Designing a minibinder for a DUF4489 domain-containing protein

A glutamate, with a leucine beside it, stands out among the mostly small, uncharged loop residues that form this site. The target is a DUF4489 domain-containing protein from Eubacteriales, and the binder is a helical minibinder of 91 residues. Every structure and outcome here is computed, and none comes from an assay.

Target sequence: MINMYKGNFENNFNFENKDNNDTFEHRNNLENIECQEPPRYCCEEKKCVLRPNRTFMKCSVPVTTNIPMTTASGTTFNLANLNIDTSKFHKPCIKFEFTSNILTAAGSLTFNFQINKQCKYQPTSFPIGPVWTFSRLASSVGENDTFNFSVCDCDICDDECCNFSVVVTIESLETQGGITVNNATLSAIVVDNPFC

Starting binder sequence: NGISPAGARLIVRNVDELLASAERGPDAELAARLAGRIIERMQELGDPDADDAQRQLDEIKDSGESDADQLDRVIALAKQIREQARRHASQ

Here is the predicted structure of the unmutated complex.
């Protein structure tokens, strides 16, 4: 087994690499110098402070929504809500996860799920992420299926308190039996950006 | 100005919903109601066959025929709509 003697072989801190025309050093260059650990200091840097990212987790209370038979195409139901205050975060990212059981009768069903965002002082909500589809054609029996999806929202700049909702829209012609969206739960993990 | 291929595929799926419902249990009133919803969606999506489908459905509903005969005609209309939509979806 070969032991390498040269851990910190060359201390070549070239502080004169600047061309005197730029008094502002790029963040990447400064962090590369200060945050790089020499081989002899493998665990710590005096000028590079690693701080924990702030994280926040919130879950809605599970809610059951009953959708009557013969509910027409285009009808919407609000399945879950979360209020999240991001005012203490610096350009955070939020990962949402929605989970439910969908109890169906025999027949066909197509549901479109959408997470919507409405922040304080916004007059309307708007969609985040894609539409998520649950679809079943011509089931001969009732079924109970777990349905879940996740969405990331990292475009959060000026928001303080926002309501996030999961809305389902009936896309099939009509519900052919009573449908239960059981234990619908929206959860969020908010991760701060420590460098903003 | 015409139905998109994606819209046409939706119409095909909707007809399949009607046909599956009829197979589970014959119900002329339900089939006619579902056909009406399909035609409304065809109109919203710009399907050029929507007006003709509406006229045929209205004729069936006003025919005075037995429920069984009306059901058979609604099923035939739905199959016609599906065939037309399949052609639109392939273009």
């Amino acid at each position: 087994m070969i032991n390498m003697y040269k851990g910190n072989f060359e201390n070549n801190f070239n502080f004169e690499n600047k061309d005197n025309n730029d008094t502002f050093e790029h963040r990447n260059n400064l962090e590369n110098i200060e945050c790089q650990e020499p081989p002899r200091y493998c665990c710590e840097e005096k000028k590079c402070v690693l701080r924990p990212n702030r994280t926040f987790m919130k879950c809605s209370v599970p809610v059951t929504t009953n959708i009557p038979m013969t509910t027409a195409s285009g009808t919407t139901f609000n399945l879950a809500n979360l209020n999240i205050d991001t005012s203490k975060f610096h350009k955070p990212c939020i990962k949402f996860e929605f989970t439910s059981n969908i109890l169906t009768a025999a027949g066909s069903l197509t549901f479109n799920f959408q997470i919507n965002k409405q922040c304080k002082y916004q007059p309307t909500s708007f969609p985040i992420g894609p539409v998520w589809t649950f679809s079943r054609l011509a089931s001969s029996v009732g079924e109970n299926d777990t349905f879940n999806f996740s969405v990331c929202d990292c475009d959060i700049c000026d928001d303080e308190c926002c309501n996030f909702s999961v809305v389902v829209t009936i896309e099939s012609l009509e519900t052919q039996g009573g449908i239960t969206v059981n234990n619908a739960t929206l959860s969020a993990i908010v991760v701060d950006n420590p460098f903003c | 100005n015409g139905i998109s291929p994606a819209g046409a595929r939706l119409i095909v799926r909707n007809v399949d919903e009607l046909l599956a419902s009829a197979e589970r249990g014959p119900d002329a009133e339900l089939a006619a109601r579902l056909a009406g919803r399909i035609i409304e969606r065809m109109q919203e999506l710009g399907d050029p066959d929507a007006d003709d489908a509406q006229r045929q459905l209205d004729e069936i509903k006003d025919s005075g025929e037995s429920d069984a005969d009306q059901l058979d005609r609604v099923i035939a209309l739905a199959k016609q709509i599906r065939e037309q939509a399949r052609r639109h979806a392939s273009q």

The starting binder meets the target with its first two helices. Each round makes one or two changes to the baseline, the best design so far, and they carry forward only if the variant ranks higher.

Round 1. Problem: Is this binder improved by E17D? Solution: It appears not; predicted binding worsens. On helix 1, the binder's Glu17 touches the target's Ser108, Ser172 and Leu173 and hydrogen bonds to the Leu173 backbone. With Asp17, the binder cannot be placed reliably. Aspartate keeps the charge but is one carbon shorter, so reach probably matters.

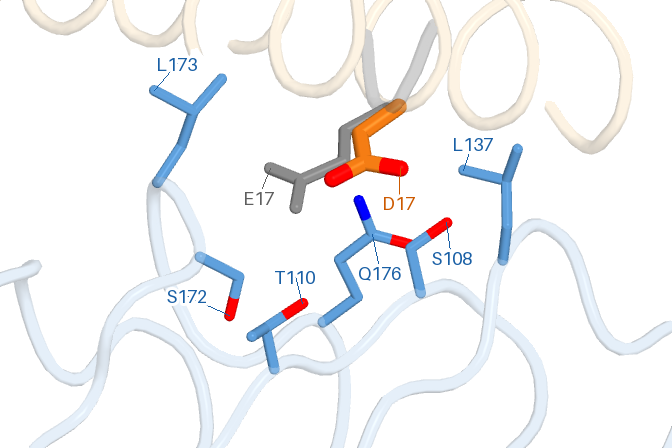
E17D is laid onto the earlier design's pose, with the old side chain gray, the new one orange and target residues, including Ser108, Ser172 and Leu173, blue. Each close-up shows one of several predicted models, with close polar atoms joined by dashes; a bond that most other predictions lack is treated as absent in the text.

Round 2. Problem: How does R24V alter the interaction between binder and target? Solution: The predicted interaction is greatly enhanced, and the change enters the baseline. Arg24, on helix 1, lies against the target's Ala106 and Gly107 and hydrogen bonds to Gln176. Val24 instead meets the target's Ala138, Ser139 and Ser140. Elsewhere, the binder's Ser21 gains a hydrogen bond to Gln176, its Arg37 gains one to the Thr70 backbone, and its Arg33 settles against Glu174. Removing the long, charged side chain may let both helices seat better.

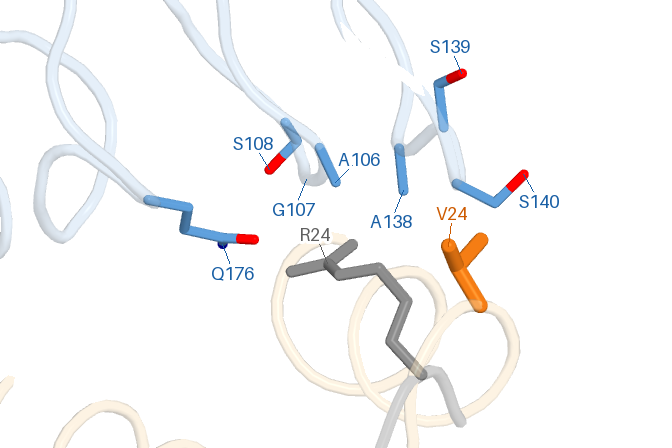
R24V is shown with target residues Ala106, Gly107, Ala138, Ser139, Ser140 and Gln176.

Round 3. Problem: Is binding increased, decreased or unchanged by S21T together with L34M? Solution: Sharply decreased, the prediction says. In the baseline, Ser21 hydrogen bonds to the target's Gln176, while Leu34, on helix 2, rests on its Leu173 and Glu174. The variant has no dependable modelled position, and neither change can be blamed alone.

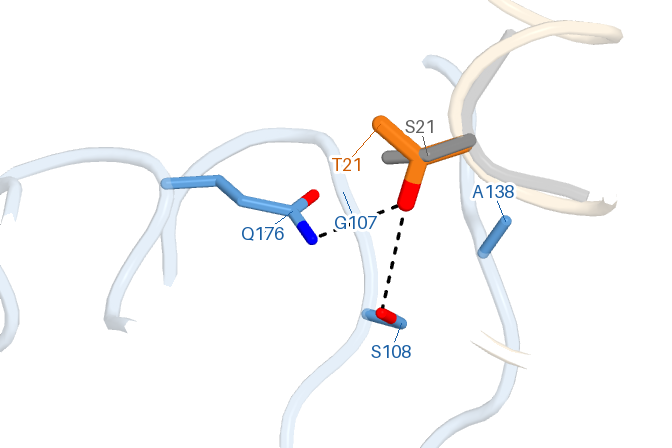
S21T is shown with target residues Gly107, Ser108, Ala138 and Gln176.

Round 4. Problem: Is this binder improved by R13N with G25I? Solution: It appears so; predicted binding improves, and both changes carry forward. Position 13, on helix 1, makes no lasting target contact before or after. In the loop following that helix, Ile25 reaches the target's Ala106, where glycine has no steady contact. This nonpolar contact is a plausible cause, though the round does not separate the changes.

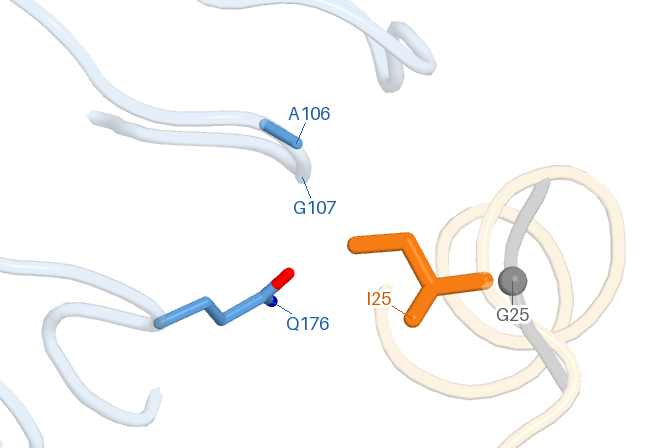
G25I is shown with target residues Ala106, Gly107 and Gln176.

Round 5. Problem: How does V24A alter the interaction? Solution: It leaves the predicted interaction essentially unaltered, so Val24 stays. Alanine keeps contact with the target's Ala138 and Ser139 but loses Ser140, while the binder's Leu30 picks up the target's Gln176. Valine's branches seem dispensable here.

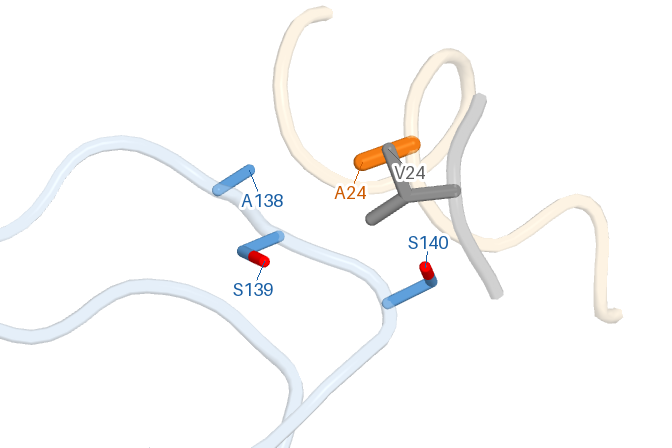
V24A is shown with target residues Ala138, Ser139 and Ser140.

Round 6. Problem: Does I25S increase binding, decrease it or leave it unchanged? Solution: Predicted binding decreases. Ile25 leans on the target's Ala106, whereas the small, polar serine finds no consistent partner. Since the binder's Asn13 is present in both designs, this supports a contribution from Ile25 itself in round 4.

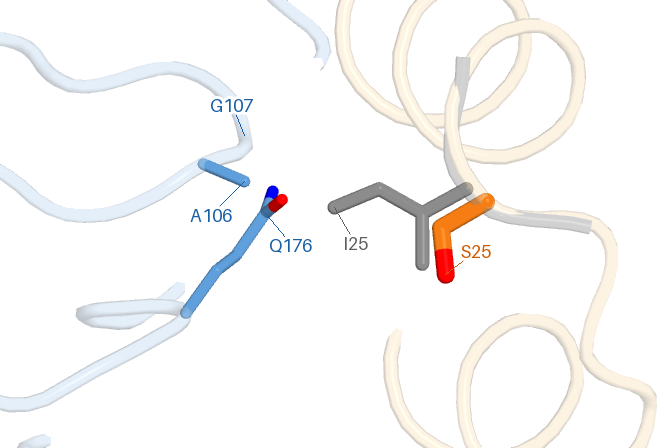
I25S is shown with target residues Ala106, Gly107 and Gln176.

Round 7. Problem: Is this binder improved by A20S? Solution: It appears not; predicted binding is about the same, and Ala20 stays. At this helix 1 position, alanine and serine both just graze the target's Ala138, so the added hydroxyl probably has little to act on.

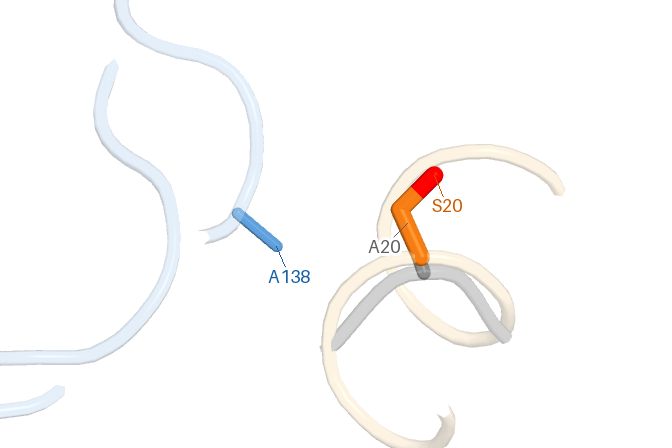
A20S is shown with target residue Ala138.

Round 8. Problem: What does L34K do to the interaction? Solution: The predicted interaction is greatly diminished. Leu34 sits against the target's Leu173 and Glu174, and with lysine the binder's placement becomes uncertain. Although lysine could in principle pair with Glu174, the position probably needs a nonpolar surface against Leu173, where burying a charge would be costly.

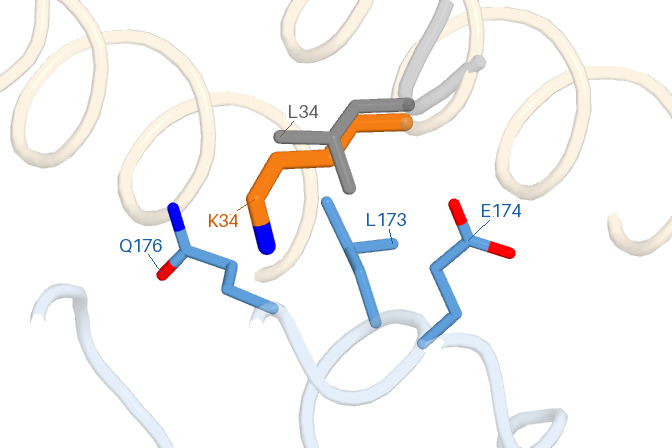
L34K is shown with target residues Leu173, Glu174 and Gln176.

Round 9. Problem: Is binding increased, decreased or unchanged by S21I? Solution: Increased, according to the prediction, and Ile21 joins the baseline. Ser21 hydrogen bonds to the target's Ser108 and Gln176, and isoleucine trades those bonds for packing against the same residues. The binder's Glu17 also gains a hydrogen bond to Ser108, and its Leu30 a contact with Gln176. Filling this space seems worth more than serine's bonds, even among polar neighbors.

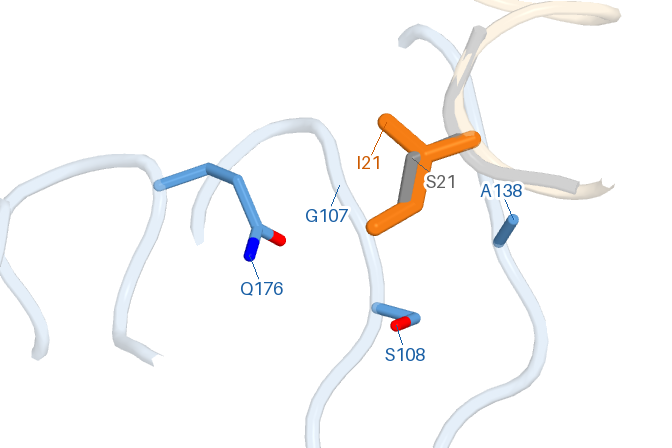
S21I is shown with target residues Gly107, Ser108, Ala138 and Gln176.

Round 10. Problem: Is this binder improved by V24N? Solution: It appears not; predicted binding hardly moves, and Val24 remains. Asparagine touches the target's Ala138 and Ser139 but gives up Ser140. Alanine and asparagine each match valine, which suggests that round 2 owes more to losing arginine than to gaining valine.

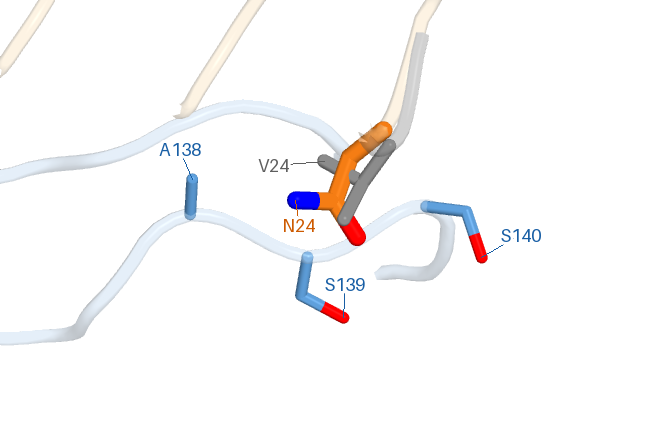
V24N is shown with target residues Ala138, Ser139 and Ser140.

Round 11. Problem: How does E17N alter the interaction? Solution: The modelled interaction is diminished. Asn17 keeps the hydrogen bond to the target's Ser108 but loses contact with Ser172 and Leu173, including the backbone hydrogen bond. As with aspartate, the shorter side chain seems unable to span the two target loops.

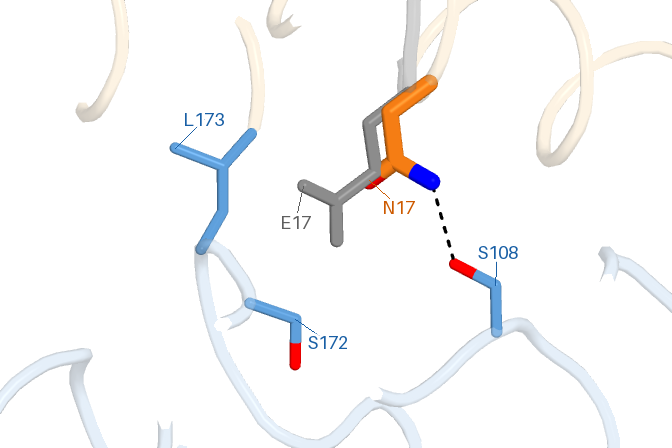
E17N is shown with target residues Ser108, Ser172 and Leu173.

Round 12. Problem: Do E17A and R37S together increase binding, decrease it or leave it unchanged? Solution: Predicted binding falls steeply. Ala17 retains only a contact with the target's Leu173. On helix 2, Arg37 forms a salt bridge with the target's Glu174, bonds to the Thr70 backbone and lies along Ala72, Leu173 and Glu174; Ser37 offers just a hydrogen bond to Glu174. New contacts from the binder's Ile21 to Gly107 and its Leu34 to Gln176 do not compensate. Each change's share of the loss is unresolved.

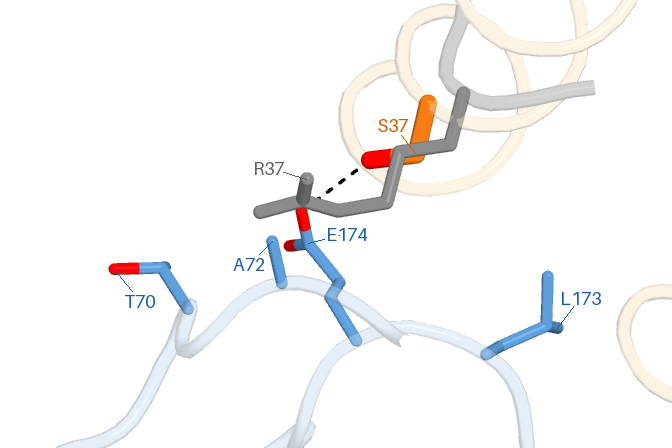
R37S is shown with target residues Thr70, Ala72, Leu173 and Glu174.

Round 13. Problem: Is this binder improved by R33A? Solution: It appears not; predicted binding is much worse. Arg33, on helix 2, touches the target's Thr70 and Glu174 and forms a salt bridge with the latter. With alanine, no reliable complex emerges. The loss of length, charge or both could be responsible.

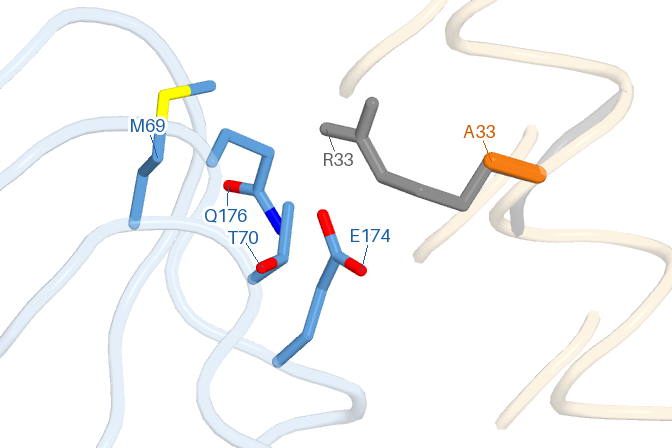
R33A is laid onto the earlier design's pose, with target residues Met69, Thr70, Glu174 and Gln176.

Round 14. Problem: What does R33M do to the interaction? Solution: The predicted interaction is greatly diminished, and the binder's position is again uncertain. Methionine has much of arginine's length but cannot form its salt bridge with the target's Glu174. Taken with alanine, this points to the charged tip as the important feature.

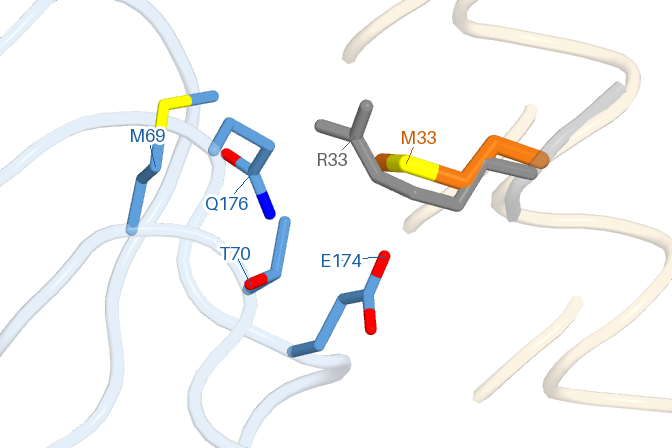
R33M is shown with target residues Met69, Thr70, Glu174 and Gln176.

Round 15. Problem: Is binding increased, decreased or unchanged by A20Q? Solution: Roughly unchanged in the prediction, so the baseline keeps Ala20. Alanine skims the target's Ala138, and the longer glutamine only brushes Leu137 and Ala138. The position appears to lie at a tolerant edge of the interface.

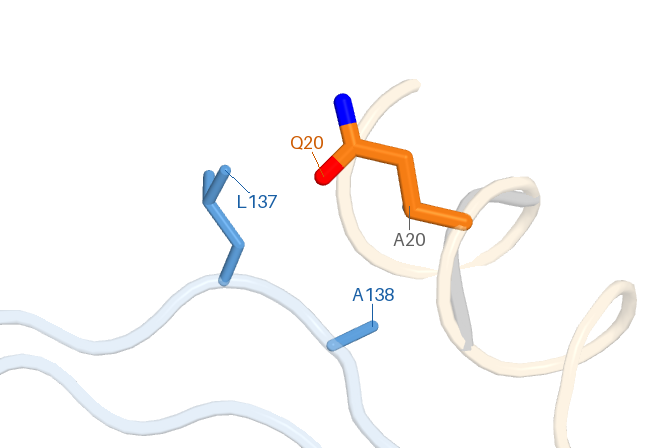
A20Q is shown with target residues Leu137 and Ala138.

Round 16. Problem: Is this binder improved by R37N? Solution: It appears not; computed binding worsens greatly. Asn37 hydrogen bonds to the target's Glu174, but the salt bridge, the bond to the Thr70 backbone and the packing along Ala72, Leu173 and Glu174 all disappear. A short, neutral side chain apparently cannot replace arginine, even with the binder's Glu17 intact.

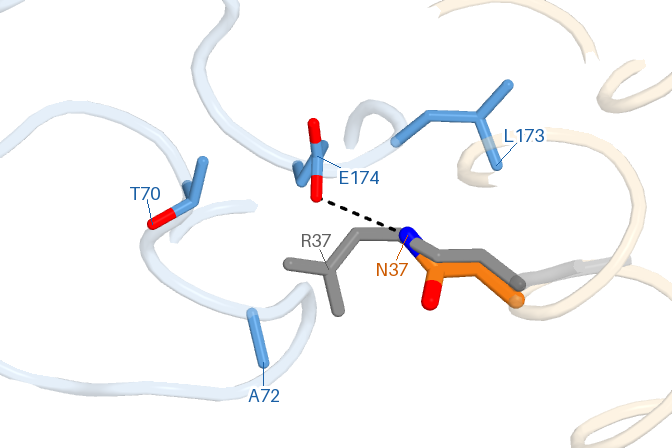
R37N is shown with target residues Thr70, Ala72, Leu173 and Glu174.

Round 17. Problem: How does L30Y alter the interaction? Solution: The modelled interaction is much weaker. Leu30, on helix 2, rests against the target's Gln176. Tyrosine keeps that contact and adds a hydrogen bond to the Gln176 backbone, while the binder's Glu17 loses its bond to the target's Ser108. The bulky ring may shift the binder, but the contacts do not fully explain so large a loss.

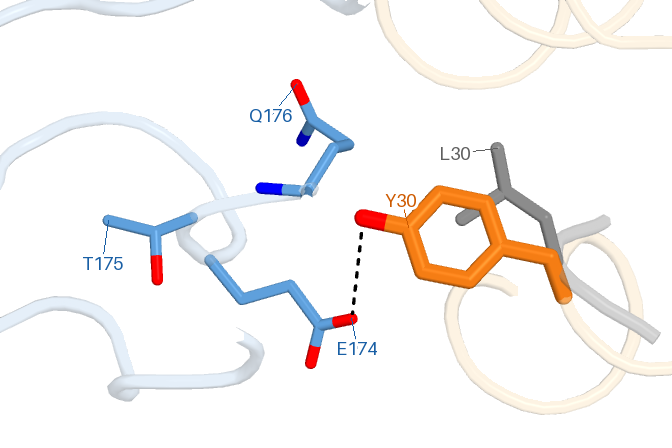
L30Y is shown with target residues Glu174, Thr175 and Gln176.

Round 18. Problem: Does I21Q increase binding, decrease it or leave it unchanged? Solution: Predicted binding decreases sharply. Ile21 fits against the target's Ser108 and Gln176; glutamine touches Gly107 and Gln176 and hydrogen bonds to Gln176 and the Ser108 backbone. The binder's Ile25 gains contact with Ser140, while its Leu30 loses Gln176. As with serine, the hydrogen bonds may not repay the cost of taking a polar group out of water.

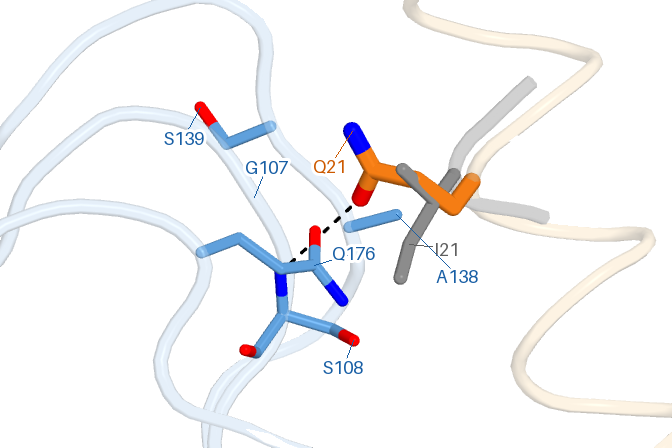
I21Q is shown with target residues Gly107, Ser108, Ala138, Ser139 and Gln176.

The best design overall is the baseline set in round 9. It carries R13N, S21I, R24V and G25I, ranks far above the start in predicted binding, and has a confidently modelled interface.

Final binder sequence: NGISPAGARLIVNNVDELLAIAEVIPDAELAARLAGRIIERMQELGDPDADDAQRQLDEIKDSGESDADQLDRVIALAKQIREQARRHASQ

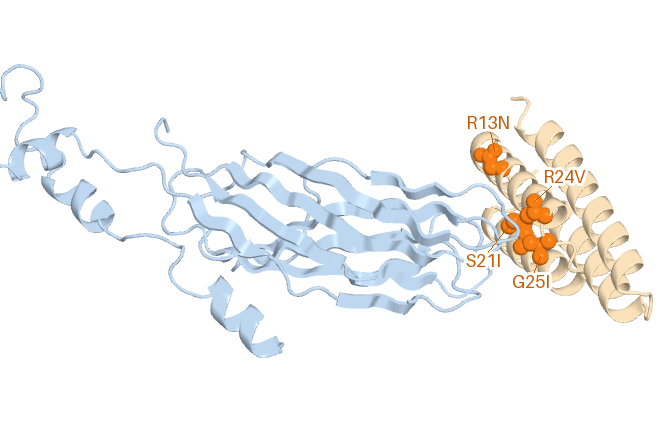
The whole final complex is shown with the target pale blue, the binder pale orange and the side chains that differ from the start as orange spheres.

What does this target want from a binder? The predictions favor an interface built around the target's Leu173 and Glu174. The binder's Arg33 and Arg37 form salt bridges with the glutamate, while its Asn14, Leu34 and Ile38 surround the leucine. Its Glu17 has the length to link the target's Ser108 with the Leu173 backbone.

Around that center, the predictions favor nonpolar packing: the binder's Ile21 against the target's Ser108 and Gln176, Ile25 against Ala106, and Leu30 against Gln176. Binder position 24 suits a compact, uncharged side chain, and position 20 accepts alanine, serine or glutamine. The choices to avoid are shorter side chains at 17, neutral replacements at 33 or 37, arginine at 24, lysine at 34, tyrosine at 30, glutamine at 21, and serine at 21 or 25. An added hydrogen bond does not by itself mean better predicted binding.